Researcher: How does an antibody grip a mostly helical surface where charged side chains and histidines lie beside small nonpolar patches? That is the problem at this site on a DUF4286 family protein.

The target sequence is: MIIYNETYVVEASAEAEWLQWMRQEHIPAAMATGYFNSHKILEVVDSPNEGVTYCIQYLTDDMTKYYLFRDRHVHHLHTRHHQQFENRYVLFNSIMKTLN

The starting antibody Fv is: VH: EVQLVQSGAEVKKPGSSVKVSCKASGYTFSNYVISWVRQAPGQGLEWMGEINSLYDTEYYAQKFQGRVTITADESTSTAYMELSSLRSEDTAVYYCARAPLDSSGVLDYWGQGTLVTVSS VL: NFMLTQPHSVSESPGKTVTISCTRSSGKIKYHDVQWYQQRPGSAPTTVIYRDSDRPSGVPDRFSGSIDSSSNSASLTISGLKTEDEADYYCQSLDVGSPDLVFGGGTKLTVL

Structure prediction before any mutation:
Amino acid sequence: MIIYNETYVVEASAEAEWLQWMRQEHIPAAMATGYFNSHKILEVVDSPNEGVTYCIQYLTDDMTKYYLFRDRHVHHLHTRHHQQFENRYVLFNSIMKTLN
Amino acid sequence: EVQLVQSGAEVKKPGSSVKVSCKASGYTFSNYVISWVRQAPGQGLEWMGEINSLYDTEYYAQKFQGRVTITADESTSTAYMELSSLRSEDTAVYYCARAPLDSSGVLDYWGQGTLVTVSS
Amino acid sequence: NFMLTQPHSVSESPGKTVTISCTRSSGKIKYHDVQWYQQRPGSAPTTVIYRDSDRPSGVPDRFSGSIDSSSNSASLTISGLKTEDEADYYCQSLDVGSPDLVFGGGTKLTVL
Repeated sequence: MIIYNETYVVEASAEAEWLQWMRQEHIPAAMATGYFNSHKILEVVDSPNEGVTYCIQYLTDDMTKYYLFRDRHVHHLHTRHHQQFENRYVLFNSIMKTLN
Repeated sequence: EVQLVQSGAEVKKPGSSVKVSCKASGYTFSNYVISWVRQAPGQGLEWMGEINSLYDTEYYAQKFQGRVTITADESTSTAYMELSSLRSEDTAVYYCARAPLDSSGVLDYWGQGTLVTVSS
Repeated sequence: NFMLTQPHSVSESPGKTVTISCTRSSGKIKYHDVQWYQQRPGSAPTTVIYRDSDRPSGVPDRFSGSIDSSSNSASLTISGLKTEDEADYYCQSLDVGSPDLVFGGGTKLTVL
């Protein structure tokens, strides 16, 4: 199983607005591409010295689906997110494979 | 100024192959995808496939999988589309078109088209 | 695995407004950007609308695009119709879970 992980560090004052946008707009748009079969929203606990940290993990069974998502959708999705939350977040990405 | 200039018209026999070139200028070639779209006489537009020179990846429409090969030569800023096992139904104008990496399949500049005629 | 359905032809008089529809057969149209291309006879297509409603530089503001989620359709609207607008118009969007760019069947606009 392939996991596309996005880690967002969000300003505390933007947290509620950001979560609403992610649940209502960003994540549905990513899932609607058809490349992922499920997702998870994870809060990273025990991070009190910076804003609030979240991981959005998208699961797919095929690296080719991730490459198509990257090539066709990632830049557009990230641009729309940036237009909404400019200067109120930092984003890190990773692509992972389950070993079990 | 962005330009996509394609090779000239071709007449082919059934069962043969055709290779159409698309020379790009006026922009950084590897920053854009080159797509290929065809149009049979009196018909609509049909996407065939694309090449992304930045990631060195190709994608093909399922209808053409196994018959189409799309390549690029970054040093000459030229993309190529080769269609094999030609049939009379492959008679069409073949276009190359440019897609920005940051768009969801927008084709912003088009070549002039190359007429390929397959004699039946 | 989806279709974009357009009317085969539309006609309208100069100065009037025409709307060309583009209905998506599966998947929600609001999640998949719609492009519109104009093709005059003997010419390559050119982009008149991208990302549902954006106009490229040089495209007049009398061209507009919109999305109707309830009918799962996009529309190209051309106001102040001119004889130079006589062309074929194609909508285009992405398939779900595949690399395919899908075009509508095209609409011939006649300006009478």

Modeller: It has to fit both the shape and the mixed chemistry. Every structure and every shift in binding here comes from computation, not measurement. H: and L: mark the antibody's heavy and light chains, and target residues have no prefix. Numbering is sequential along each chain. Each step edits the current lead and is compared with it, beginning with the starting Fv.

Researcher: What does L:P99I do?

Modeller: The modelled interaction gets much weaker. L:Pro99, in CDR-L3, rests against Leu68 while its backbone hydrogen-bonds to Arg72. With isoleucine, no reliable binding pose emerges. Proline restricts the backbone, so it may hold the loop in the shape those contacts need.

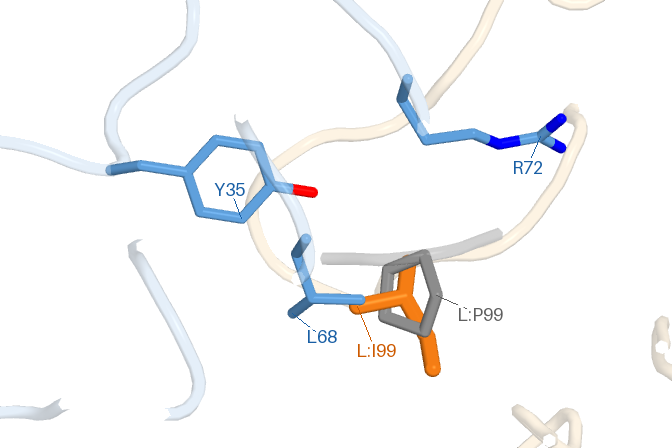
L:P99I is shown near Tyr35, Leu68 and Arg72, with the old side chain gray, the new one orange and target residues blue. Here and below, any dashes link polar atoms that lie close in one sampled model; the discussion ignores those that don't recur across predictions.

Researcher: And L:G97M, in the same loop?

Modeller: It greatly weakens the modelled interaction. L:Gly97 makes a backbone-to-backbone hydrogen bond with Thr33, and the methionine variant cannot be placed on the target with confidence. Such a close approach may leave little room for a side chain.

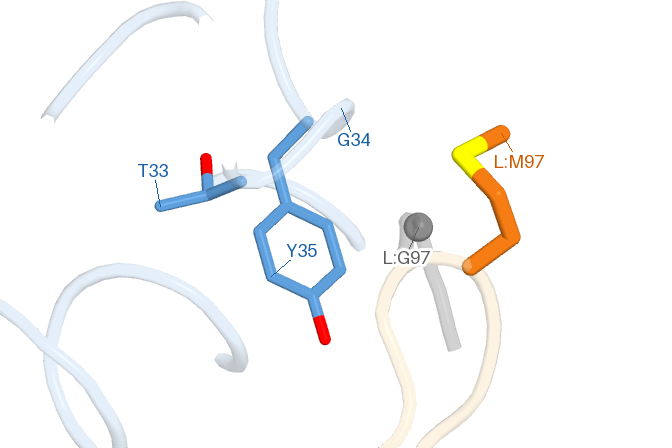
L:G97M is shown with Thr33, Gly34 and Tyr35.

Researcher: What about H:Y59M + H:D102L?

Modeller: Modelled strength stays about level, so the starting Fv remains the current lead. In CDR-H2, H:Tyr59 touches Leu68 and hydrogen-bonds to Asp71, whereas methionine lies against Thr64 and Leu68. In CDR-H3, H:Asp102 contacts His75, while leucine meets Arg70. H:Ser104 also loses its bond to the Arg72 backbone. New packing may offset lost hydrogen bonds, but the edits cannot be judged separately.

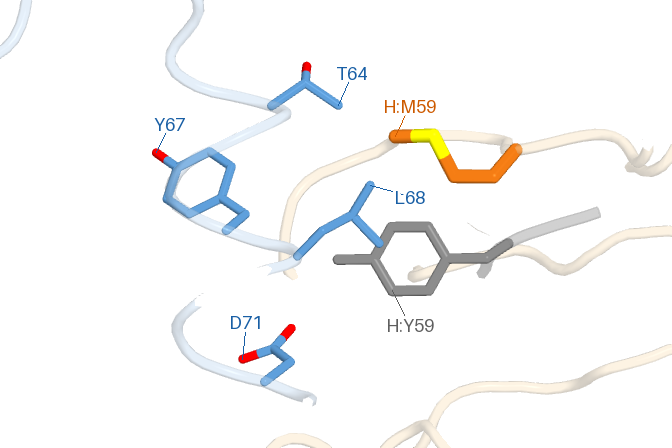
H:Y59M is shown with Thr64, Tyr67, Leu68 and Asp71.

Researcher: How does H:S103D fare in CDR-H3?

Modeller: The modelled interaction gets stronger, and this becomes the current lead. Serine only grazes Arg72, while aspartate forms a backbone-to-backbone hydrogen bond with Asp71. Its neighbour H:Ser104 also bonds to the Asp71 backbone and exchanges its bond to the Arg72 backbone for one to the side chain. H:Tyr59 gains contact with Thr64. Since the aspartate bonds through its backbone, the benefit may come from how the loop settles.

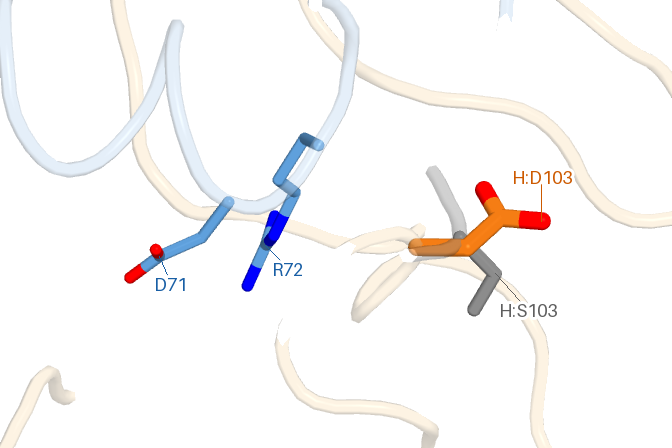
H:S103D is shown with Asp71 and Arg72, with the old binder laid onto the new pose.

Researcher: What follows from H:D102F?

Modeller: There is little change in the modelled interaction, and the edit is not kept. Contact with His75 gives way to phenylalanine packing against Arg70. H:Ser104 gains a hydrogen bond from its backbone to Arg72, while H:Tyr59 leaves Thr64. The gains and losses seem to balance.

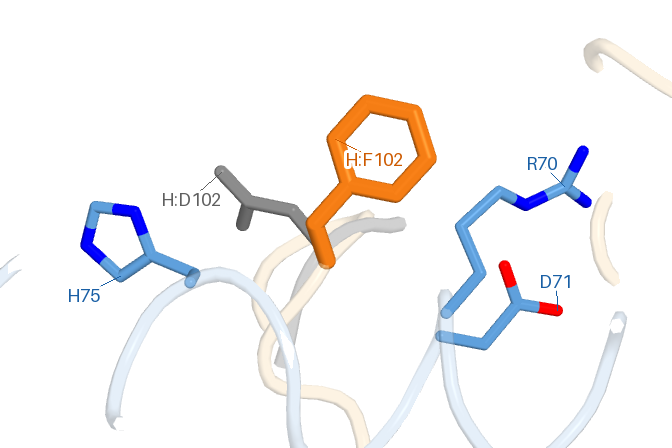
H:D102F is shown with Arg70, Asp71 and His75.

Researcher: What happens with L:P99V?

Modeller: A much weaker modelled interaction results. Proline's contacts with Leu68 and Arg72 give way to a complex too uncertain to interpret. Valine and isoleucine are both nonpolar, which suggests that hydrophobicity cannot substitute for the proline ring.

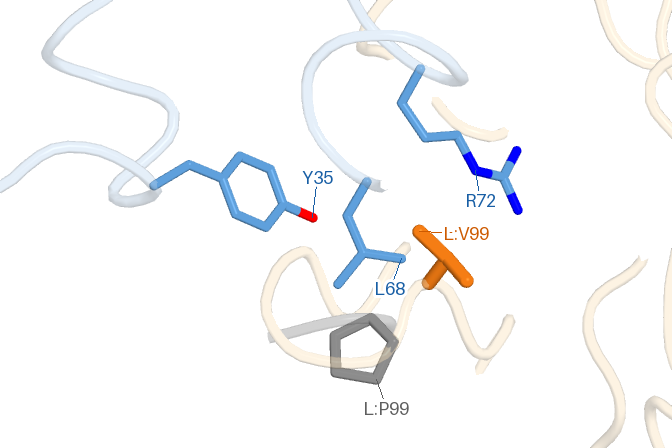
L:P99V is shown with Tyr35, Leu68 and Arg72.

Researcher: And L:V96Y, also in CDR-L3?

Modeller: That weakens the modelled interaction. Valine only brushes Ala32, Thr33 and Gly34, whereas tyrosine packs against them. The contacts do not explain the decline, but they show that touching more of the target need not help.

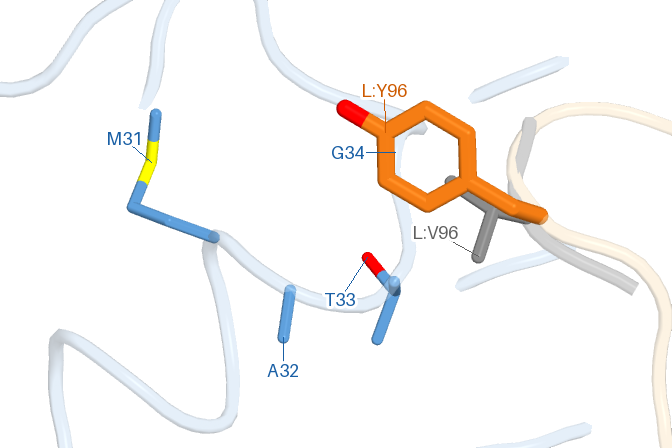
L:V96Y is shown with Met31, Ala32, Thr33 and Gly34.

Researcher: How about H:L101H + H:S104Y in CDR-H3?

Modeller: The modelled interaction comes out weaker. H:Leu101 hardly reaches Asp71, and histidine makes no lasting contact. Tyrosine lies against Asp71 and Arg72 but lacks serine's hydrogen bonds to them, and H:Asp103 loses its backbone bond too. H:Tyr55 gains packing with Asp71 and H:Tyr59 a hydrogen bond to it. Disruption of the loop's bonding is a plausible cause, though neither edit is isolated.

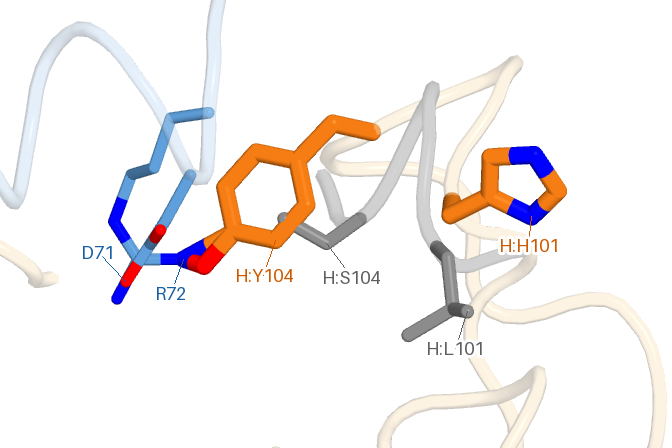
H:L101H + H:S104Y is shown with Asp71 and Arg72, with the old binder laid onto the new pose.

Researcher: What does L:G97Y give?

Modeller: Modelled strength falls sharply. There is no trustworthy pose in which to look for glycine's bond to Thr33. Flexible methionine and aromatic tyrosine fare alike, so this turn may need either glycine's small size or its unusual backbone freedom.

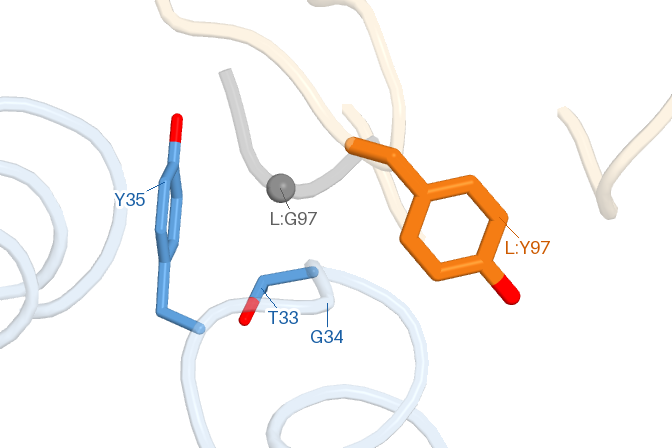
L:G97Y is shown with Thr33, Gly34 and Tyr35.

Researcher: And H:Y55L, in CDR-H2?

Modeller: The modelled interaction becomes far weaker. Tyrosine lies against Arg70, and the leucine variant has no dependable placement. An aromatic ring offers arginine a flat, electron-rich face that leucine lacks, although that explanation is an inference.

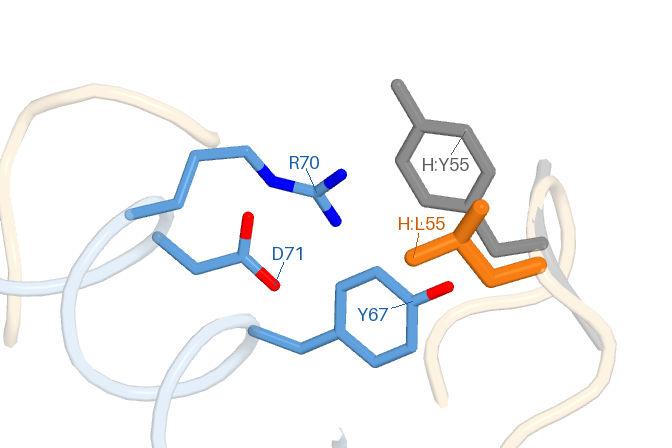
H:Y55L is shown with Tyr67, Arg70 and Asp71, with the variant laid onto the earlier design's pose.

Researcher: What does L:H32F do in CDR-L1?

Modeller: It strengthens the modelled interaction and joins H:S103D in the current lead. Histidine only skims Ala32 and Thr33, while phenylalanine packs against Thr33 and His73. The larger, less polar ring probably fills that space better. Elsewhere, L:Lys30 gains a salt bridge with Glu25, the H:Ser104 backbone bonds to Arg72, and H:Asp103 takes over the His75 contact from H:Asp102.

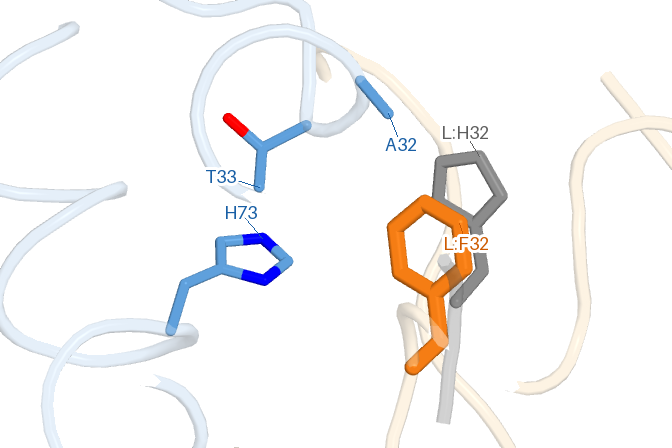
L:H32F is shown with Ala32, Thr33 and His73.

Researcher: What about L:L101W in CDR-L3?

Modeller: This step gives a weaker modelled interaction. Both side chains rest against Arg72, but with tryptophan H:Ser104 loses its bonds to the Asp71 backbone. His75 shifts from H:Asp103 to H:Asp102, which hydrogen-bonds to it, and H:Tyr59 gains a bond to Asp71. The bulky ring may unsettle CDR-H3 more than those gains repay.

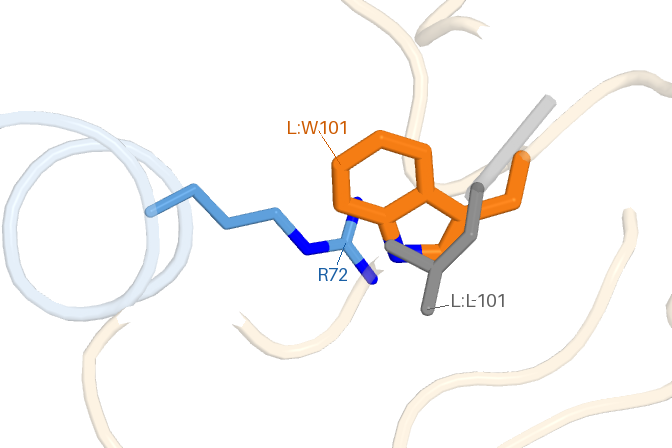
L:L101W is shown with Arg72.

Researcher: How does H:Y55Q + L:Y31M turn out?

Modeller: Together they weaken the modelled interaction. H:Tyr55 has only slight contact with Arg70 in the current lead, and glutamine hydrogen-bonds to it. In CDR-L1, L:Tyr31 covers Pro28, Ala29 and Ala32, while methionine misses Ala32. A broad ring may suit that nonpolar patch better, but either edit could be responsible.

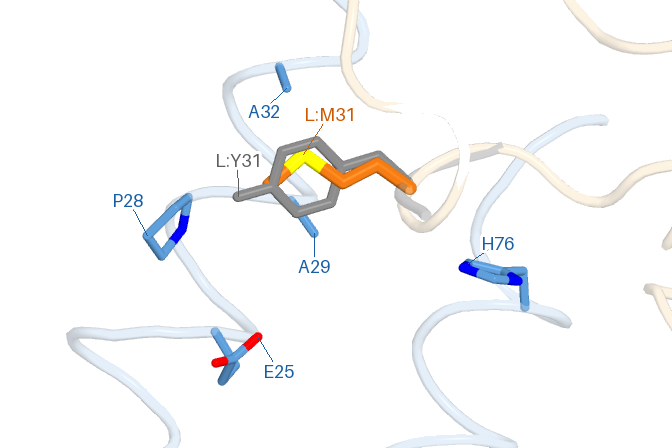
L:Y31M is shown with Glu25, Pro28, Ala29, Ala32 and His76.

Researcher: What does H:D102F do now that L:Phe32 is present?

Modeller: The modelled interaction is essentially unchanged, so the current lead stands. Aspartate sits at the fringe of Arg70, Asp71 and His75. Phenylalanine makes fuller contact with Arg70, apparently without net benefit.

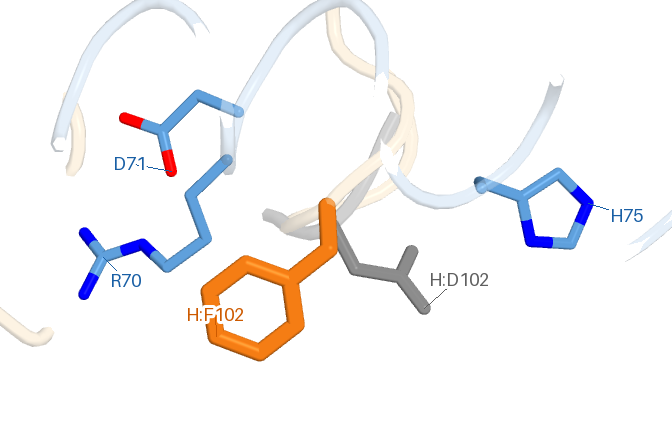
H:D102F is shown beside Arg70, Asp71 and His75.

Researcher: And H:G105E, further along CDR-H3?

Modeller: The modelled interaction gets weaker. Glycine scarcely meets Arg72, and glutamate presses against it without forming a salt bridge. H:Asp102 regains His75, but L:Arg51 in CDR-L2 loses it. The bond from the H:Ser104 backbone to Arg72 and the salt bridge between L:Lys30 and Glu25 also disappear. A side chain here may push neighbouring contacts out of alignment.

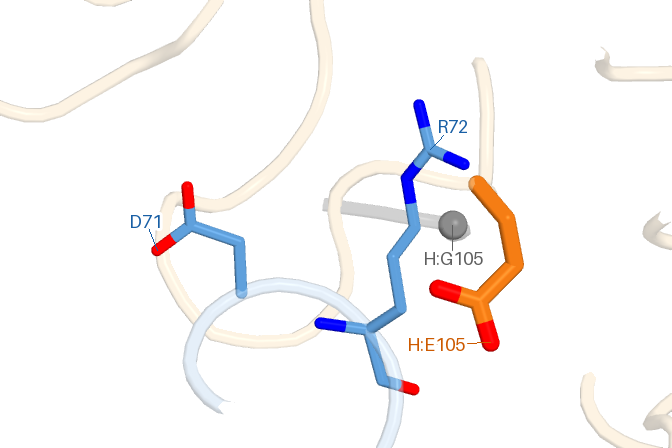
H:G105E is shown with Asp71 and Arg72.

Researcher: What comes of H:D103Y + L:F32I?

Modeller: The pair makes the modelled interaction much weaker. Tyrosine keeps aspartate's contact with His75, but isoleucine loses Thr33 and only grazes His73. L:Arg51 also parts from His75. Both edits replace residues favored in earlier steps, so both may contribute.

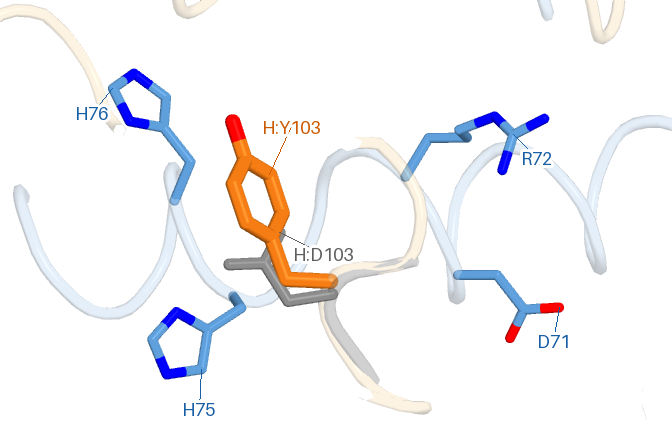
H:D103Y is shown with Asp71, Arg72, His75 and His76.

Researcher: How about H:D102F + L:D95A?

Modeller: The modelled interaction grows stronger, and both edits enter the current lead. Phenylalanine again replaces aspartate's marginal contacts with packing against Arg70. In CDR-L3, L:Asp95 has no persistent target contact, while alanine lightly touches Thr33 and His73. Because H:D102F alone changes little on this same background, L:D95A appears to matter, by itself or in combination. Removing a charge near the interface may lower the cost of shedding water, but the contacts do not establish that.

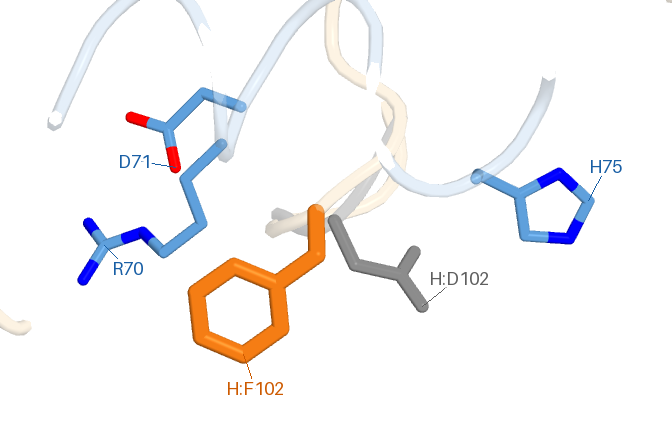
H:D102F is shown near Arg70, Asp71 and His75.

Researcher: Which design ranks highest overall?

Modeller: The one carrying H:D102F + H:S103D + L:H32F + L:D95A. Its modelled interaction is much stronger than that of the starting Fv, and its interface is predicted with confidence.

Its sequence is: VH: EVQLVQSGAEVKKPGSSVKVSCKASGYTFSNYVISWVRQAPGQGLEWMGEINSLYDTEYYAQKFQGRVTITADESTSTAYMELSSLRSEDTAVYYCARAPLFDSGVLDYWGQGTLVTVSS VL: NFMLTQPHSVSESPGKTVTISCTRSSGKIKYFDVQWYQQRPGSAPTTVIYRDSDRPSGVPDRFSGSIDSSSNSASLTISGLKTEDEADYYCQSLAVGSPDLVFGGGTKLTVL

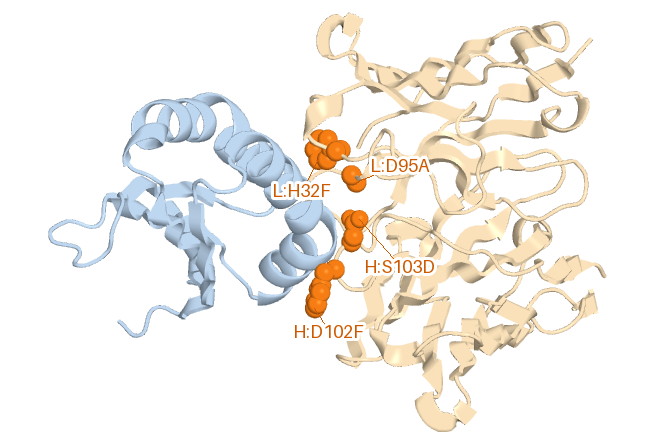
The whole final complex is shown with the target pale blue, the binder pale orange and the side chains that differ from the start as orange spheres.

Researcher: What does this target want from a binder?

Modeller: The predictions favor a polar network around Asp71 and Arg72. H:Asp103 and the small H:Ser104 bond to the Asp71 backbone, while Arg72 receives a salt bridge from H:Glu50, hydrogen bonds from H:Ser104 and packing from L:Leu94 and L:Leu101.

Beside that network, they favor aromatic rings, with L:Phe32 against Thr33 and His73 and, less certainly, L:Tyr31 over Pro28, Ala29 and Ala32. L:Lys30 pairs with Glu25, and L:Asp33 bonds to His76. CDR-L3 does best keeping L:Gly97 and L:Pro99, whose backbones meet the target. H:Tyr55 is preferred to leucine, and the small, neutral L:Ala95 is favored alongside H:Phe102.

The predictions argue against extra bulk at L:Val96, L:Leu101 and H:Gly105, and against packing gained at the expense of the CDR-H3 hydrogen bonds to the Asp71 backbone.